Substitutions in a nanobody designed against a polyketide cyclase/dehydrase and lipid transport protein

The starting design is a 112-residue nanobody (VHH) that rests all three CDRs and part of its framework against a polyketide cyclase/dehydrase and lipid transport protein. Every structure and binding outcome described here is computed rather than measured. Residues are numbered sequentially along each chain, not by an antibody scheme.

Target sequence, possibly one domain of the protein: MKKISISFELPTVSMPHKIWPYFTDFSLRKLWETDLEEFTITGEMKSGVNGLFKLENMPAMKVVLSTVLINRELTERFDIPDIGALFFSHQIIEYSDNKYAIKAVIELEPTVELSNKVCYDFLKNISNDIIDKAFLLKELVEK

Starting design: EVQLVESGGGLVQAGGSLRLSCVASGITINDGWMAWYRQPPGNERDWVATIFGKGTLYADSVKGRFTVSRDNAKNTLYLQMNSLEPEDTATYYCWDYAEDIWGQGTLVTVSS

The two are predicted to dock like this:
Amino acid sequence: MKKISISFELPTVSMPHKIWPYFTDFSLRKLWETDLEEFTITGEMKSGVNGLFKLENMPAMKVVLSTVLINRELTERFDIPDIGALFFSHQIIEYSDNKYAIKAVIELEPTVELSNKVCYDFLKNISNDIIDKAFLLKELVEK
Amino acid sequence: EVQLVESGGGLVQAGGSLRLSCVASGITINDGWMAWYRQPPGNERDWVATIFGKGTLYADSVKGRFTVSRDNAKNTLYLQMNSLEPEDTATYYCWDYAEDIWGQGTLVTVSS
Repeated sequence: MKKISISFELPTVSMPHKIWPYFTDFSLRKLWETDLEEFTITGEMKSGVNGLFKLENMPAMKVVLSTVLINRELTERFDIPDIGALFFSHQIIEYSDNKYAIKAVIELEPTVELSNKVCYDFLKNISNDIIDKAFLLKELVEK
Repeated sequence: EVQLVESGGGLVQAGGSLRLSCVASGITINDGWMAWYRQPPGNERDWVATIFGKGTLYADSVKGRFTVSRDNAKNTLYLQMNSLEPEDTATYYCWDYAEDIWGQGTLVTVSS
């Protein structure tokens, strides 16, 4: 079973503890993910918690927070029936002392045979706003 | 009150083309997850194509011949089927992920 992903990184001078609430707190997340209408979870913010995620012009979608690593990674899993799983990962990367980056990863893990090109074309077509959102987040956390 | 209604099926000769429509009522399909499936006579239902946002995925058996698309203003999902083969003979179903609902299907028969 293969995993196919695309990612984008932006360097930042902001500290992880300042960035992290912008992934997990709806009111802060909506400031950079401006099409977000709902992001609710059914318990504590920890790996495996279920939730509901809704963007403008889309139905509400069931989500599992497959990875919650405080100040490091929030990964959202969406199951696509008969196709596999789609992951949206928001990460804070530390390269060296006081050098950080905000990283977004979109990953498809198919359960059917799909060529690499088909998978990359799909990811490309659903990720057109990833860069714009990353720049908004950078501006917010560096203020 | 929530319905998906497929149309556009019929009898076509091999090598021909058909365009299927799936009109939704009672819901707005927007950029949500939707798919086409097909059930050949006497067989299980098979996945054909999926659309999610602007992304599309196709089963290997139809890649390059079929195109899924939608028109949000008409609340309609489409399947353009070209270069039809007898093996494409099936009842074609539209499916919406968010509501987990199916249409009643439209029959496509491809003659040799």

In CDR2, binder F52 lies against a hydrophobic patch formed by target M58, M61, L86, F122 and I126, and binder L57 also meets F122. The target stretch from I80 to I83 is engaged residue by residue: I80 by binder W33, P81 by W95 and Y97, D82 by a hydrogen bond from Y37, and I83 by W47. At another target loop, binder N30 rests on N57, D31 forms a backbone hydrogen bond with N57, and A98 meets P59. Binder D60 sits near the like-charged target E113.

For this binder, T56A in CDR2 is predicted to help binding. The threonine only grazes target F122, and the alanine only grazes V118 and F122 on the same helix. New packing appears elsewhere, between binder K54, D60 and K63 and target N125, E113 and S115, respectively. Removing a branched side chain may let this face settle closer. The candidate becomes the running best.

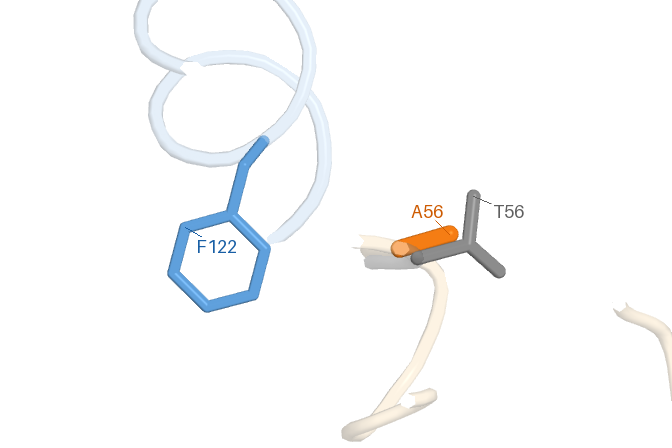
Binder substitution T56A beside target F122, with the old side chain in gray, the new one in orange and the target in blue. The close-ups each come from a single predicted structure, whose polar contacts are dashed; the description keeps to bonds found in a majority of the models.

When N30G is introduced in CDR1, the modelled complex is about as tight as before. The asparagine lies against target N57 and M58, whereas glycine merely brushes N57. That side-chain packing therefore seems dispensable, and the running best is unchanged.

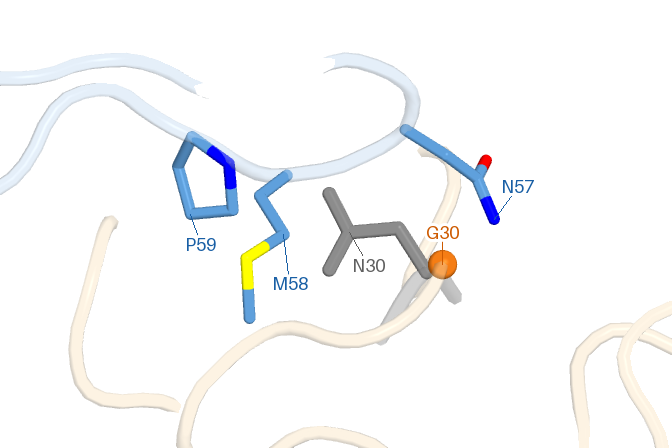
Binder substitution N30G with target N57, M58 and P59.

Y97F in CDR3 leaves the nanobody a much weaker predicted binder. Both rings rest on target P81, although binder K63 loses its packing with target S115. The local contacts do not explain so large an effect. Since only a hydroxyl is removed, polarity may matter at this position. Y97 stays.

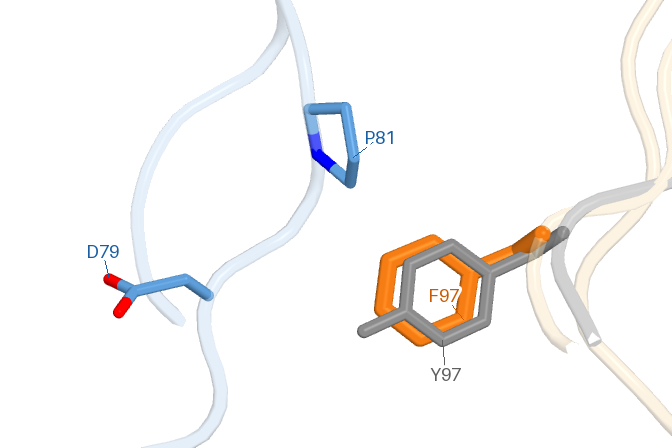
Binder substitution Y97F with target D79 and P81.

Together, Y58F in CDR2 and Y97F are predicted to hinder binding greatly. Binder Y58 lightly touches target L114 and V118, while F58 reaches only L114, and F97 remains on target P81. Binder W33 gains target M61, and the packing of K63 against target S115 is again lost. Y97F alone could account for the decline, and Y58F evidently does not rescue it. Neither is kept.

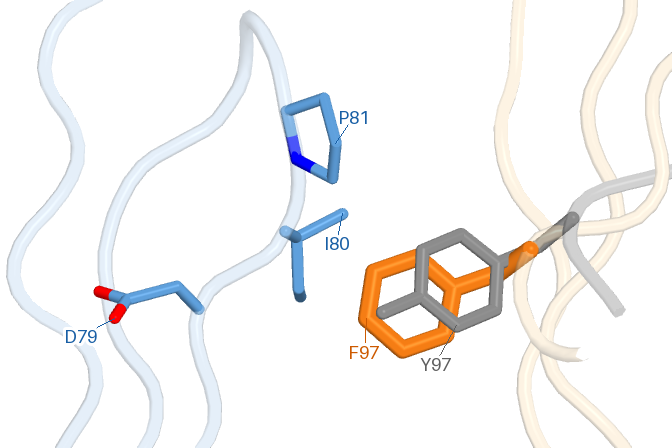
Binder substitution Y97F with target D79, I80 and P81.

When Y58H and Y97L are introduced, the computed complex is weaker. Histidine retains only a glancing contact with target L114, and leucine takes over the packing against target P81. Binder F52 gains target I126, and L57 exchanges target L108 for L114. Binder D31 loses its backbone hydrogen bond to target N57, and K63 its packing with S115. This candidate cannot separate the two substitutions, and both are dropped.

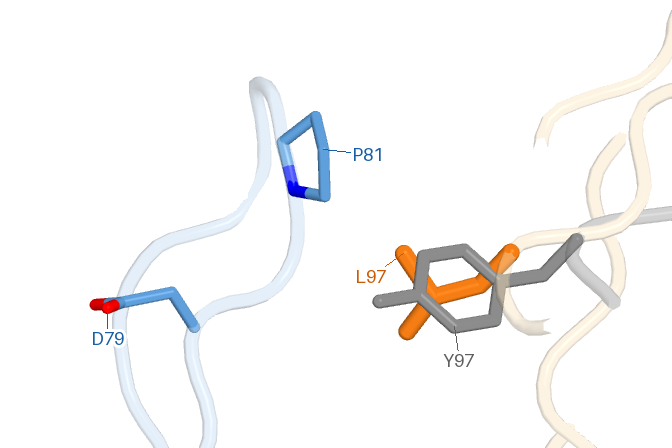
Binder substitution Y97L with target D79 and P81.

G55E in CDR2 is expected to leave the nanobody a far weaker binder. The glycine skims F122, N125 and I126 on the target helix. With glutamate, the binder cannot be placed reliably on the target, so its new contacts are unknown. A long, charged side chain plausibly has no room so near this partly hydrophobic surface. G55 is retained.

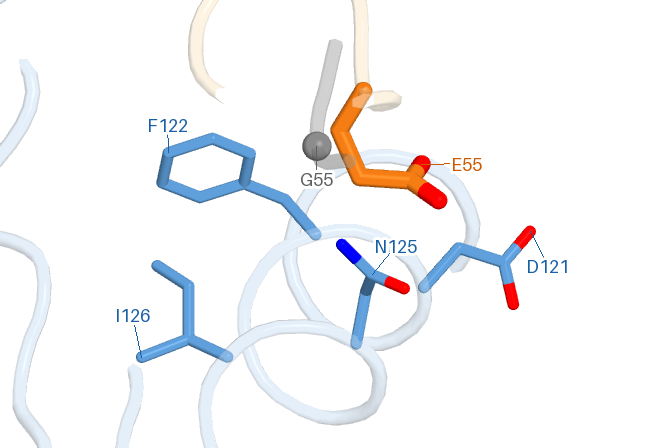
Binder substitution G55E with target D121, F122, N125 and I126.

For this binder, N30I strongly hinders predicted binding. Isoleucine makes only marginal contact with target N57 and M58, where asparagine packs. The neighbouring binder D31 loses its backbone hydrogen bond to N57, and binder L57 and K63 lose packing with target L108 and S115. Because glycine is tolerated here, the likelier problem is that a branched, hydrophobic side chain disturbs the fit of the two loops. N30 stays.

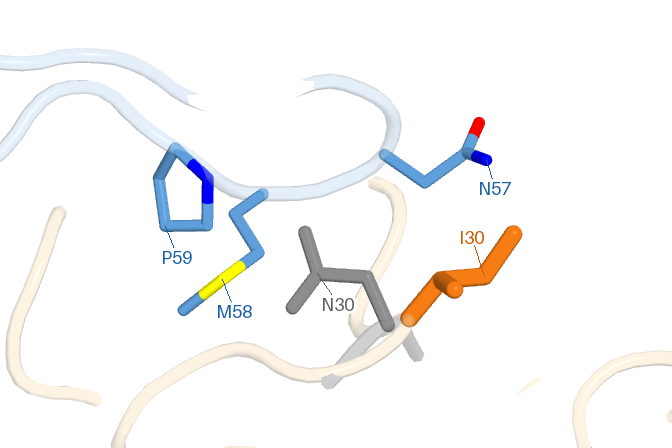
Binder substitution N30I with target N57, M58 and P59.

When Y97L is introduced alone, the modelled complex is weaker. Leucine preserves the contact with target P81, while binder K63 slips from target S115. Like phenylalanine, leucine offers no polar group, which suggests that covering the proline with a hydrophobic side chain is not enough. The running best still carries only T56A.

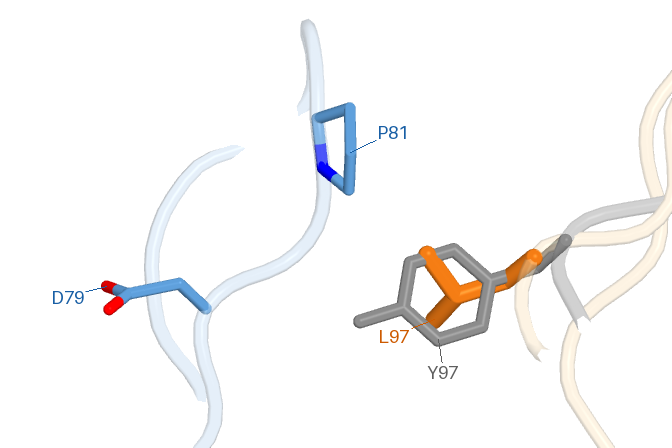
Binder substitution Y97L beside target D79 and P81.

T50V in CDR2 leaves the nanobody about equally good as a predicted binder. Exchanging a hydroxyl for a methyl turns a faint touch on target I83 into packing, as suits a hydrophobic partner. Binder K63 meanwhile loses its packing with target V118, and the two changes may offset each other. The substitution is not carried forward.

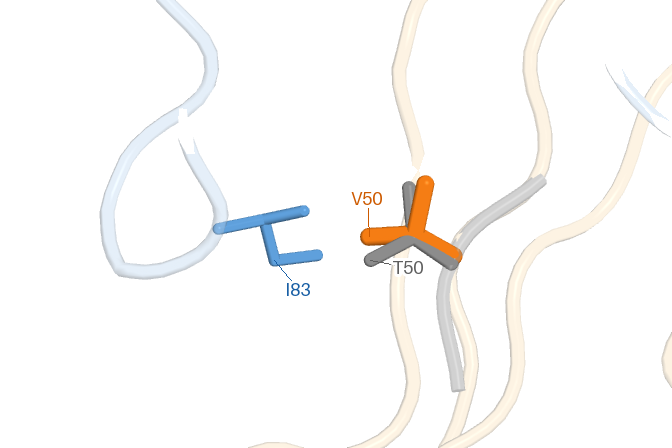
Binder substitution T50V with target I83.

The pair A56F and W95M is predicted to hinder binding. Despite its size, F56 only grazes target F122 and N125. In CDR3, tryptophan lies against target P81, but methionine finds no lasting contact. Binder D31, W33 and L57 also lose packing with target M58, F122 and L108, respectively. Either added bulk at 56 or loss of the ring against proline could be responsible, and neither substitution is kept.

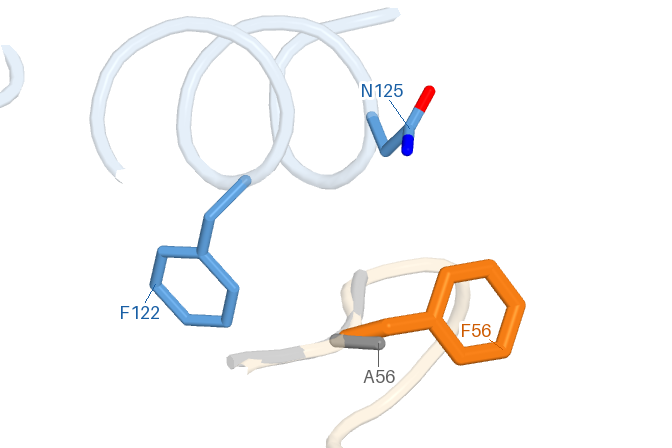
Binder substitution A56F with target F122 and N125.

When K54R and Y58F are introduced in CDR2, the computed complex is weaker. Lysine packs against target N125, whereas arginine only brushes N125 and N128, and position 58 gives up its light touch on target V118. Binder D31, W33 and K63 lose packing with target M58, F122 and S115. Charge is conserved, so arginine's shape or the missing tyrosine hydroxyl may be the cause. Both substitutions are set aside.

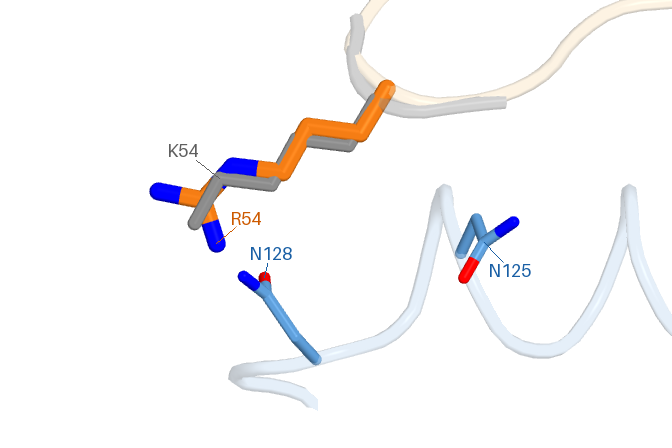
Binder substitution K54R with target N125 and N128.

A56T and Y97E together leave the nanobody a stronger predicted binder. Threonine grazes target V118 and F122 as alanine does, and glutamate keeps the packing against target P81. Binder K63 now hydrogen-bonds to target S115 instead of packing against it, while L57 and D60 lose packing with target L108 and E113. Because A56T restores the original residue, this candidate differs from the start only by Y97E, which points to glutamate as the source of the gain. Its methylene groups may cover the proline while its carboxylate stays hydrated, although no new contact at 97 confirms this. The candidate becomes the running best.

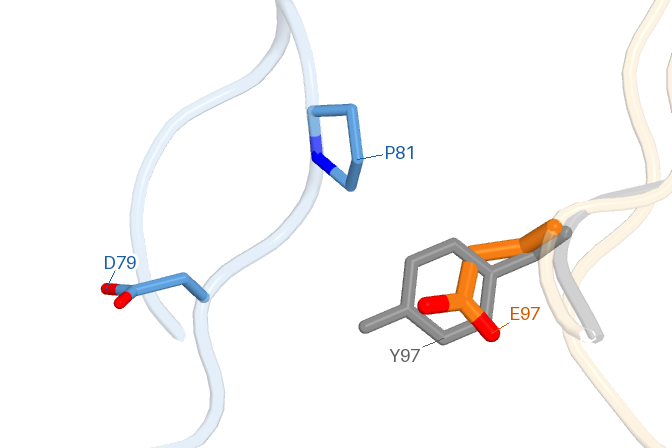
Binder substitution Y97E with target D79 and P81.

For the binder carrying E97, T56A is predicted to help binding. The light contacts with target V118 and F122 persist. Binder D60 regains packing with target E113 and adds a hydrogen bond to the backbone of S115, while binder K63 returns from hydrogen bonding to packing with S115. Alanine thus outperforms threonine in two backgrounds, perhaps by letting the nearby framework seat better. The running best now carries A56 and E97.

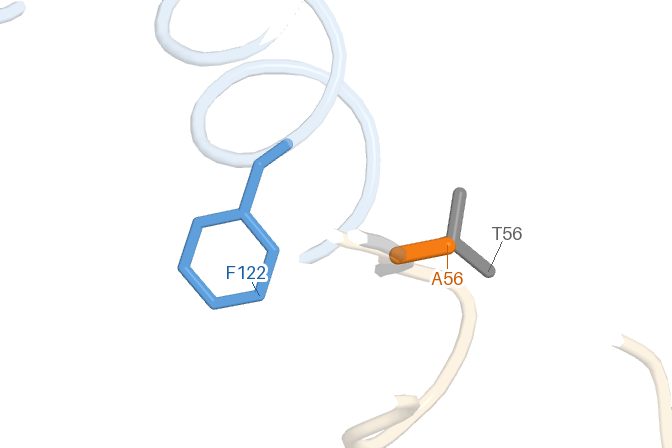
Binder substitution T56A with target F122.

When W33P and A56S are introduced, the modelled complex is weaker. In CDR1, tryptophan spans target I80 and F122, whereas proline only skims P59 and M61. Serine keeps the faint contacts of alanine, and binder F52 gains target L86. Losing a large aromatic side chain while constraining the backbone is a plausible cause, but a contribution from serine cannot be excluded. Neither is adopted.

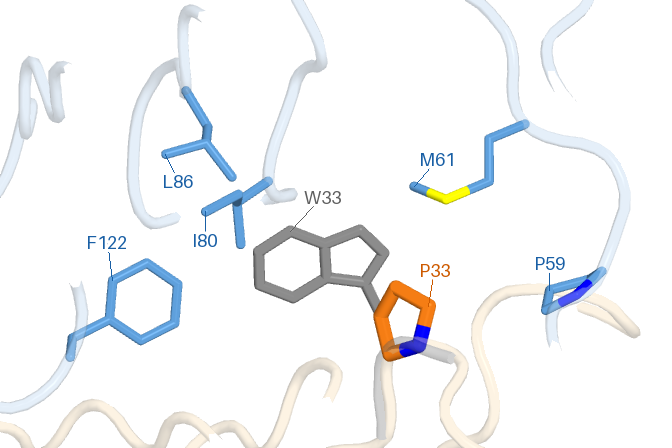
Binder substitution W33P with target P59, M61, I80, L86 and F122.

G55S leaves the nanobody a weaker predicted binder. Where glycine only skims the target helix, serine packs against F122 and hydrogen-bonds to its backbone, but binder F52 loses its own packing with F122. The new bond apparently does not repay the lost aromatic contact. Taken with G55E, this suggests that position 55 accommodates side chains poorly, and glycine is retained.

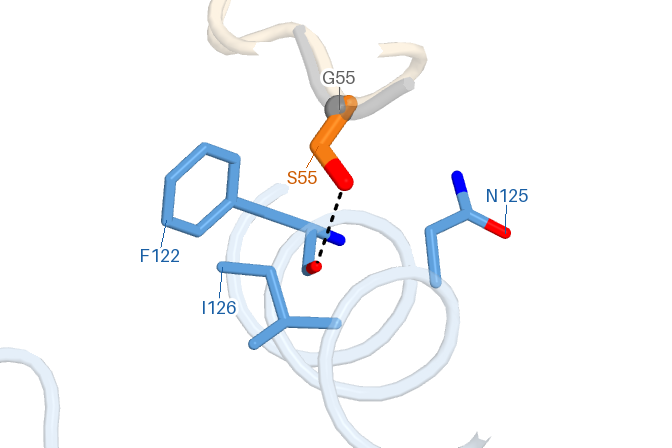
Binder substitution G55S with target F122, N125 and I126.

The best design overall carries T56A and Y97E. It is predicted to bind far better than the starting design, and its interface is modelled with confidence.

Final design: EVQLVESGGGLVQAGGSLRLSCVASGITINDGWMAWYRQPPGNERDWVATIFGKGALYADSVKGRFTVSRDNAKNTLYLQMNSLEPEDTATYYCWDEAEDIWGQGTLVTVSS

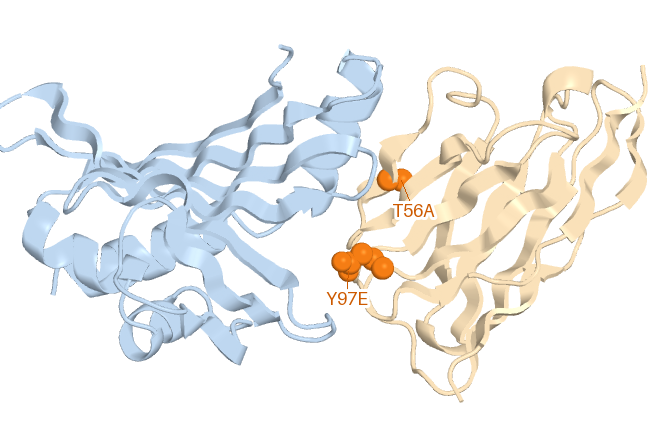
The whole final complex, with the target in pale blue, the binder in pale orange and the side chains introduced by T56A and Y97E as orange spheres.

The predictions favor a binder that covers the target's hydrophobic surface with large nonpolar side chains: F52 on target M58, M61 and F122, W33 on I80 and F122, L57 on F122, W47 on I83 and L114, and W95 on P81. Hydrogen bonds support this arrangement, from binder D31 to the backbone of target N57, Y37 to D82, and D60 to the backbone of S115. These roles rest mainly on modelled contacts, since none of these binder positions is varied alone.

Beside the target helix, the predictions favor small binder residues, with glycine at 55 and alanine at 56. At binder position 97 they favor a side chain that meets target P81 yet ends in a polar group, with glutamate ahead of tyrosine. Glycine at 30 and valine at 50 are tolerated without benefit. They disfavor phenylalanine or leucine at 97, serine or glutamate at 55, and isoleucine at 30. On the weaker evidence of paired substitutions, they also favor leaving binder W33, K54, Y58 and W95 in place.